Side-chain requirements of a nanobody designed against YbeD

The site considered here on YbeD, a proposed lipoate regulatory protein from Sandaracinus amylolyticus, poses a problem of mixed chemistry. Aliphatic side chains on its strands lie close to a glutamate and to loops bearing histidines, so a binder must cover nonpolar surface without leaving the nearby polar groups short of partners. All structures and binding outcomes described here come from computation, and none has been measured.

Target sequence: MIRAGARYDHLMSNARPTLTYPLEWEYRVIGADEADLRSAIVTVMGSRAHSVAEPRRSREGRWISLHVVLIVHTEQERDDLHRELVAHPAVRLVM

Starting nanobody sequence: DVQLQASGGGSVQAGGSLRLSCVASQNIFSKYLVGWYRQVPGSQRERVALISDGGTVYAGSVEGRFTISRDNAKNSIYLQMNNLKPEDSAVYYCRAANYGDYWGQGTQVTVSS

Predicted structure:
């Protein structure tokens, strides 16, 4: 099993760390339709090299999570990508 | 289908250097998240270094001692490992990932005190 890099939800907690860029960053992109989520990720990431892990399903099977990993150069880039993912119609939630 | 071949491992005394190489069967390093991982038996693989057009990332334990680089024309990445320590002993794997996840077969690095 591979250790993932920093995740967005860790920055939203009370124990927020100081981050040095560039860094490996993971988005958990959640929605109802795997193909639509994959298309959203491709659109938002553009030419940026990234990986997408095997999908995970919620306990009730209603939601799918895709884990997207890339190297982000700055906090602004990290936040912009988060915002673009959240704004995509196929995306229910980004963690 | 991507094939990765890692090489350059070996035995070295503490303080020594080694250079690992990884050659891909096709030109994927410019579009993939690529890097080096290592594994000690009984443990999970851990990230050592990553490289993309977005920059490079290192594990804290190797920063300042290891340097990742790539030569896209040769479909290759490298890991220059300086000031090696016994705790760096592991099997080192190269990885290239996008929507697929491709791993080399590994190359053993052994650092004796």
């Amino acid at each position: 099993m591979i250790r993932a890099g920093a995740r967005y939800d860790h920055l939203m907690s009370n124990a927020r760390p100081t981050l040095t860029y560039p860094l490996e960053w993971e988005y958990r992109v959640i929605g109802a339709d795997e193909a639509d989520l994959r298309s959203a990720i491709v659109t938002v990431m553009g030419s940026r090299a990234h990986s997408v892990a095997e999908p995970r399903r919620s306990r009730e099977g209603r939601w799918i999570s895709l884990h997207v990993v890339l190297i982000v150069h700055t906090e602004q880039e990290r936040d912009d990508l988060h915002r673009e993912l959240v704004a995509h119609p196929a995306v229910r939630l980004v963690m | 289908d991507v094939q990765l071949q890692a090489s350059g491992g070996g035995s070295v005394q503490a303080g020594g250097s080694l250079r690992l190489s990884c050659v891909a069967s096709q030109n994927i390093f410019s579009k993939y998240l690529v890097g080096w991982y290592r594994q000690v038996p009984g443990s999970q693989r851990e990230r050592v270094a990553l490289i993309s057009d977005g920059g490079t990332v290192y594990a804290g334990s190797v920063e300042g001692r290891f340097t990742i680089s790539r030569d896209n024309a040769k479909n290759s990445i490298y890991l220059q490992m300086n000031n090696l320590k016994p705790e760096d002993s592991a099997v080192y794997y190269c990885r290239a990932a996008n929507y697929g996840d491709y791993w080399g077969q590994g190359t053993q690095v052994t650092v004796s005190s």

Residues are numbered sequentially along each chain, not by an antibody scheme. In the starting model, all three of the binder's complementarity-determining regions (CDRs) meet the target, while its framework contacts target Met1 and Ile2 and forms a salt bridge from Arg47 to target Glu24. Every mutation is in the binder. Each trial is made on, and compared with, the best design so far, called the template.

Trial 1 makes K31G in CDR1, where the lysine only grazes target Ala49. The variant scores far below the template and has no reliable binding pose. So slight a contact does not explain the loss, although glycine may make the loop too flexible.

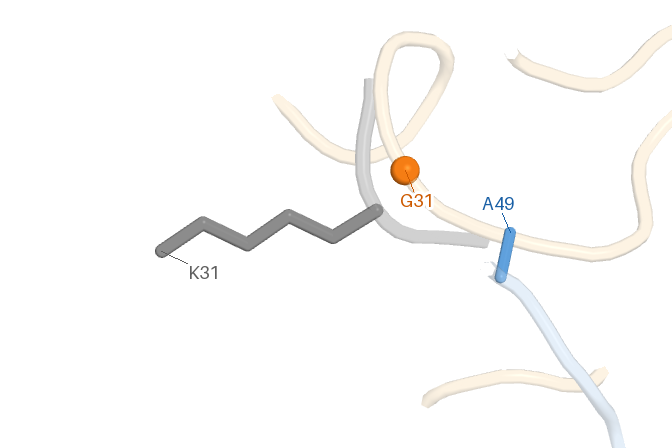
K31G laid onto the template's pose near target Ala49, with the old side chain in gray, the new residue in orange and the target in blue. These views use one predicted model apiece and draw its polar contacts as dashes; the discussion ignores those that don't recur across predictions.

Trial 2 introduces R95W at the base of CDR3, replacing an arginine in marginal contact with target Ile2. The mutation is predicted to be severely damaging, and the binder's placement becomes uncertain. A rigid indole may disturb the way CDR3 sits against the framework.

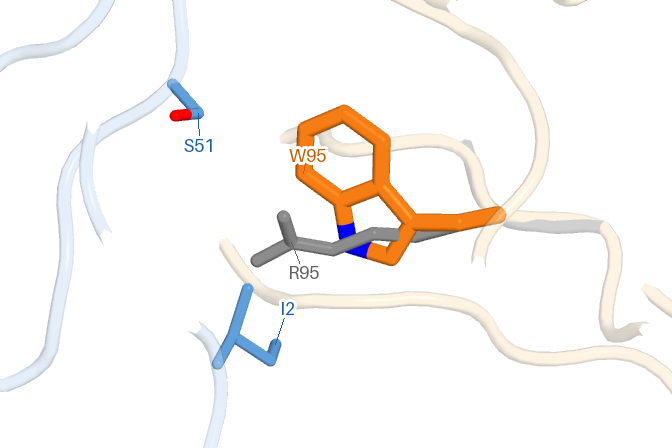
R95W laid onto the template's pose, with target Ile2 and Ser51.

Trial 3 combines L50S, S52R and G54S in CDR2. Binder Leu50 rests against target Glu24, Ser52 brushes target Ala49 and Ile71, and the Gly54 backbone hydrogen-bonds to target His73. By the score, the combination is greatly inferior. No dependable complex emerges, and lost leucine packing, crowding by arginine or an altered turn could each be responsible.

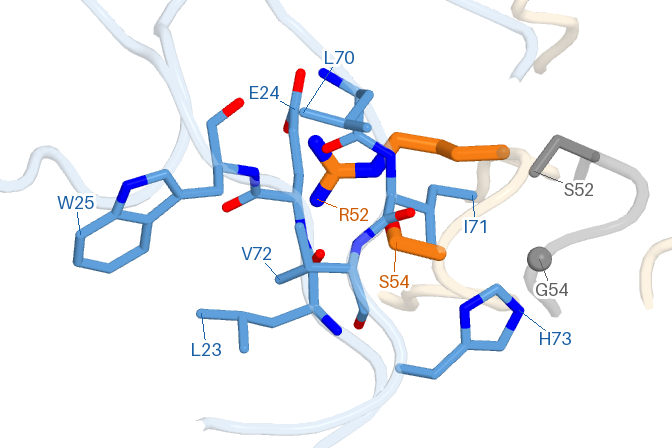
S52R and G54S laid onto the template's pose, near target residues including Glu24, Ile71 and His73.

In trial 4, L50F alone replaces the leucine that lies against target Glu24. This design scores far below the template, with no settled pose. Phenylalanine is also hydrophobic, which suggests that size or shape matters at this position.

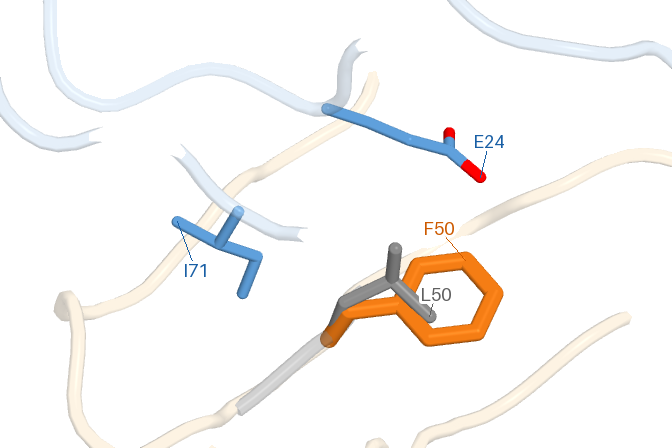
L50F laid onto the template's pose, with target Glu24 and Ile71.

Trial 5 makes Y99S in CDR3. The tyrosine packs against target Val42, His50 and Val52 and also hydrogen-bonds to that histidine. The change is predicted to be highly damaging, and the model no longer places the binder reliably. Serine keeps a hydroxyl but is probably too short to reach the histidine or cover the valines.

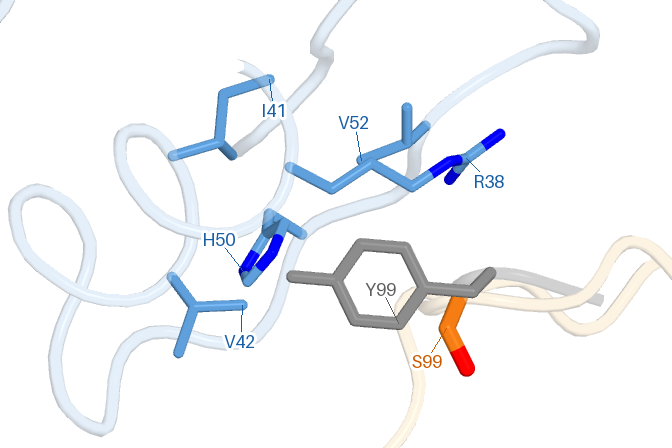
Y99S with target Arg38, Ile41, Val42, His50 and Val52.

Trial 6 brings together S52M and G54L in CDR2 and N98I in CDR3. Binder Ser52 lightly contacts target Ala49 and Ile71, the Gly54 backbone bonds to target His73, and Asn98 shares a backbone-to-backbone hydrogen bond with target Val52. The result is much inferior by the score and lacks a credible pose. The new hydrophobic side chains may distort loops that bind through their backbones, but their effects cannot be separated.

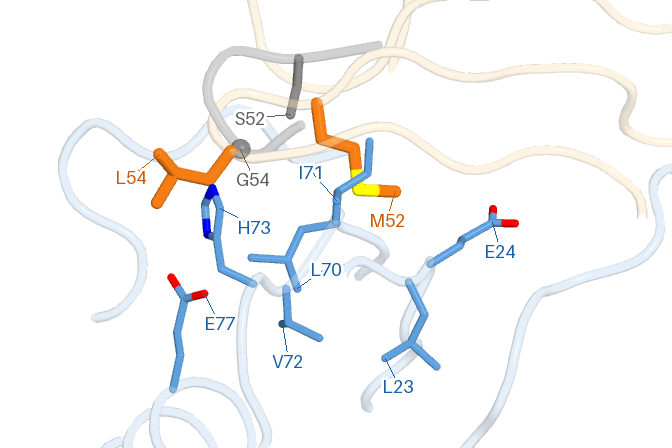
S52M and G54L laid onto the template's pose, near target residues including Ile71, His73 and Glu77.

Trial 7 applies L50R to the CDR2 leucine packed against target Glu24. The variant scores far below the template. Although arginine could in principle pair with the glutamate, no convincing complex forms, so leucine's compact nonpolar shape may matter more than a complementary charge.

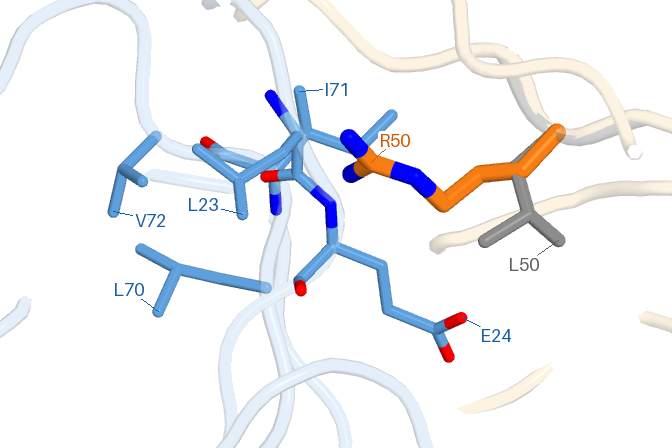
L50R laid onto the template's pose, near target residues including Leu23, Glu24 and Ile71.

Trial 8 makes Y32Q in CDR1, where the tyrosine has only a glancing contact with target Ala49. The prediction is of severe damage, with the pose left undetermined. The contacts offer little explanation, though the ring may support the binder's own loops.

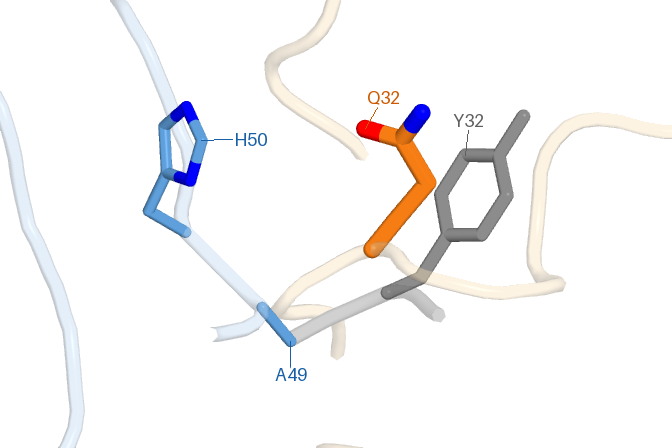
Y32Q with target Ala49 and His50.

Trial 9 introduces G55W at a CDR2 glycine that just reaches target Ile71 and His73. The design is far inferior by the score. It has no trustworthy pose, plausibly because tryptophan is too large for the space beside the histidine.

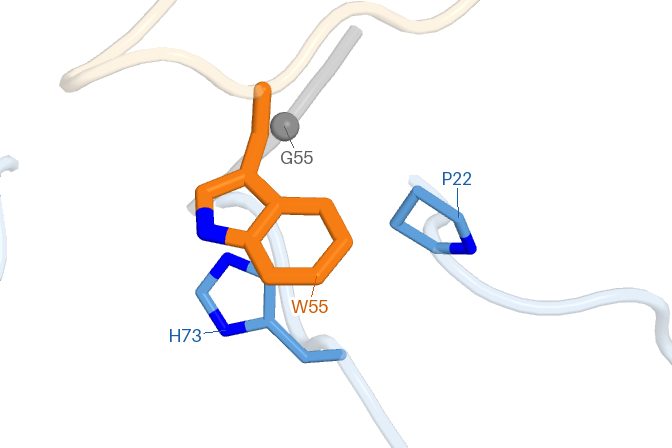
G55W with target Pro22 and His73.

Trial 10 introduces G55T at the same glycine, with its faint contacts to target Ile71 and His73. The design is superior by the score and becomes the template. Binder Thr55 packs against target Pro22 and His73 and hydrogen-bonds to the histidine. Nearby, binder Ser52 gains packing against target Ile71, and binder Val57 against target Pro22. Threonine seems to suit this spot because it offers both a methyl group and a hydroxyl without tryptophan's bulk.

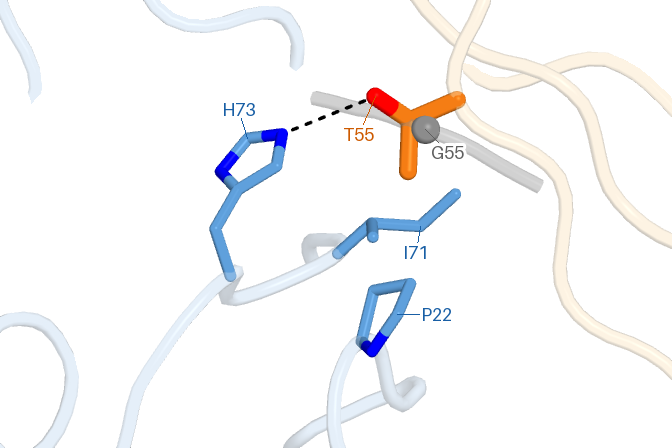
G55T with target Pro22, Ile71 and His73.

Trial 11 makes Y99F, removing the hydroxyl from a tyrosine that in this template hydrogen-bonds to target His50 and packs against target His50 and Val52. The variant scores far below the template and cannot be placed with confidence. Because the ring is retained, the hydroxyl and its hydrogen bond appear to be important.

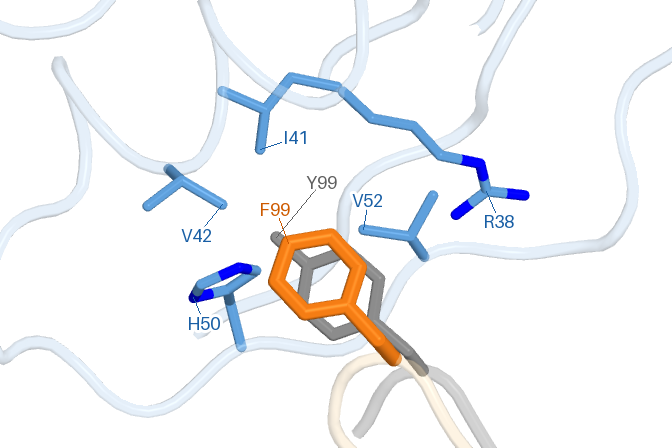
Y99F with target Arg38, Ile41, Val42, His50 and Val52.

Trial 12 combines L50E and V57A in CDR2 with A97S in CDR3. Binder Leu50 contacts target Glu24, Val57 covers target Pro22, Leu23 and Ile71, and Ala97 skims target His50 and Ser51. Together the mutations are predicted to be strongly damaging, and no reliable pose remains. Repulsion between the two glutamates and loss of the valine's packing are both plausible causes, but the trial isolates neither.

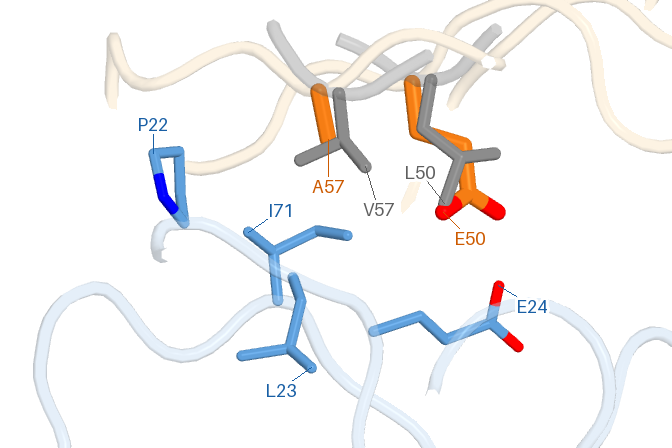
V57A and L50E with target Pro22, Leu23, Glu24 and Ile71.

Trial 13 combines L33I in CDR1 with I51E and S52A in CDR2. Binder Leu33 packs against target Val69 and Ile71. That same target isoleucine is touched lightly by binder Ile51 and more fully by binder Ser52. The variant scores above the template, and all three mutations are carried forward with G55T.

Binder Ile33 now packs against target His50 instead, Ala52 keeps the packing against target Ile71, and Glu51 stays peripheral. Elsewhere, binder Asp53 gains a hydrogen bond to the backbone of target Ala49, Arg47 gains packing against target Glu24, and Thr55 against target Ile71. These scattered gains suggest that the interface has settled into a closer fit, for which no single mutation can be credited.

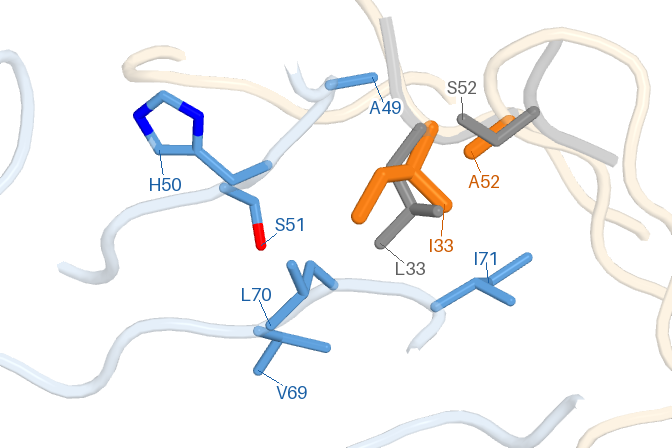
L33I and S52A with target residues including Ala49, His50, Val69 and Ile71.

Trial 14 changes one residue in each CDR through I33W, T55I and Y99K. Binder Ile33 lies against target His50, while Thr55 contacts target Pro22, Ile71 and His73, and Tyr99 contacts target Val42, His50 and Val52. The outcome is greatly inferior by the score, with no well-defined complex. The set removes both hydroxyls that bond to the target histidines and adds bulk in CDR1, any of which could contribute.

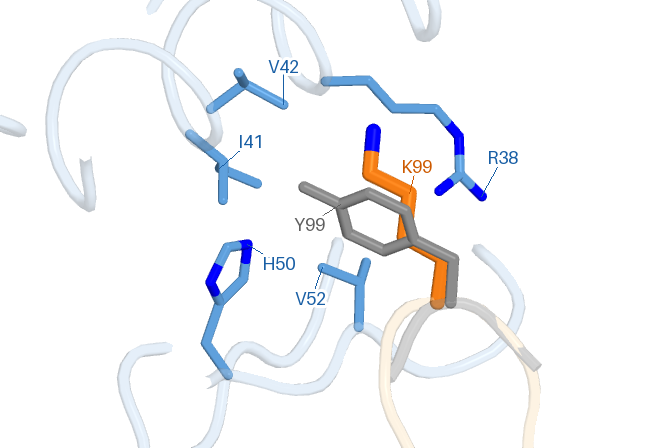
Y99K laid onto the template's pose, near target residues including Val42, His50 and Val52.

In trial 15, Y99R alone replaces the tyrosine that spans target Val42, His50 and Val52 and bonds to the histidine. The mutation is predicted to be very damaging. Binder Arg99 retains only a faint contact with target Val52. A flexible, charged chain apparently cannot stand in for a ring that holds a hydroxyl in place.

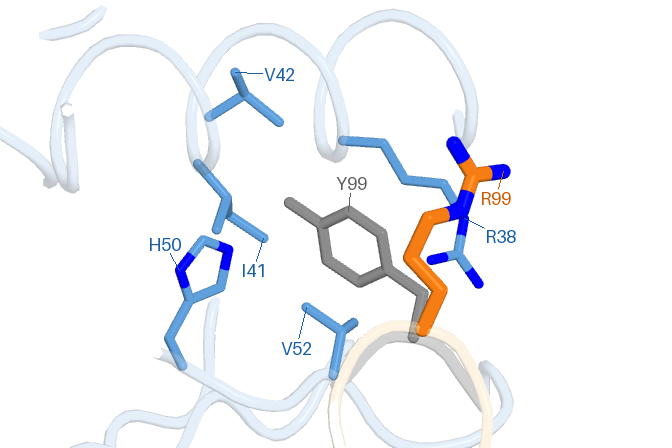
Y99R with target Arg38, Ile41, Val42, His50 and Val52.

Trial 16 makes A97S by itself, at the CDR3 alanine that skims target His50 and Ser51. The mutation is predicted to be advantageous and is kept. Binder Ser97 touches the same two residues just as lightly, so the contacts do not account for the gain. The result points toward L50E, V57A or both as the source of the loss in trial 12, although the template differed there.

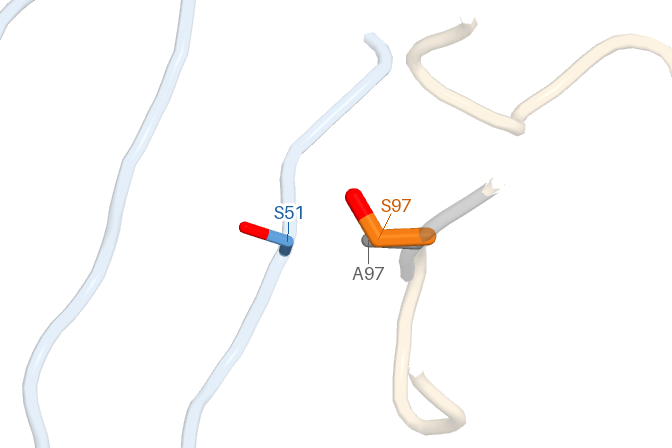
A97S with target Ser51.

The best design overall is that of trial 16, which carries L33I, I51E, S52A, G55T and A97S. It scores far above the starting nanobody, and its interface is predicted with confidence.

Final nanobody sequence: DVQLQASGGGSVQAGGSLRLSCVASQNIFSKYIVGWYRQVPGSQRERVALEADGTTVYAGSVEGRFTISRDNAKNSIYLQMNNLKPEDSAVYYCRASNYGDYWGQGTQVTVSS

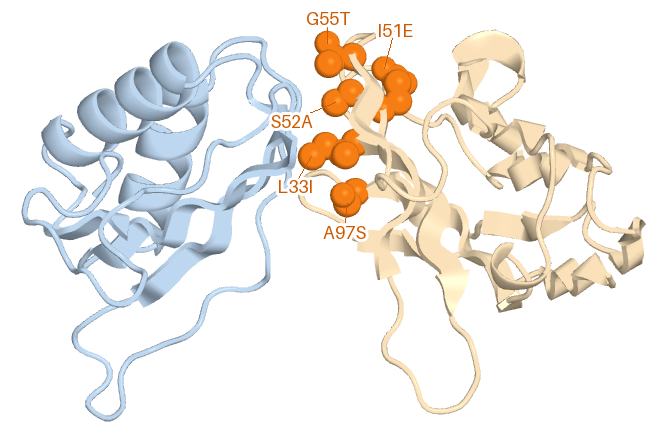
The whole final complex, with the target in pale blue, the binder in pale orange and the side chains that differ from the start as orange spheres.

The predictions favor a binder that meets each of the two target histidines with a side chain able both to pack and to hydrogen-bond. Binder Tyr99 does this for target His50 while covering target Val42 and Val52, and serine, phenylalanine and arginine are all poor substitutes. Binder Thr55 does it for target His73, outscoring both glycine and tryptophan. Around these, the favored design uses modest aliphatic side chains: Leu50 against target Glu24, Val57 over target Pro22, Leu23 and Ile71, Ala52 against target Ile71, and Ile33 against target His50. The last two are supported only as a set with binder Glu51.

The modelled interface also keeps a salt bridge from binder Arg47 to target Glu24, a hydrogen bond from binder Asp53 to the backbone of target Ala49, and a backbone pairing of binder Asn98 with target Val52. Serine is preferred to alanine at binder position 97. The predictions argue against aromatic or charged replacements for binder Leu50 and, less firmly, against changing Gly54, which is varied only in combinations. They also favor retaining binder Lys31, Tyr32 and Arg95, where the one substitution tried at each is very costly despite minimal contact with the target.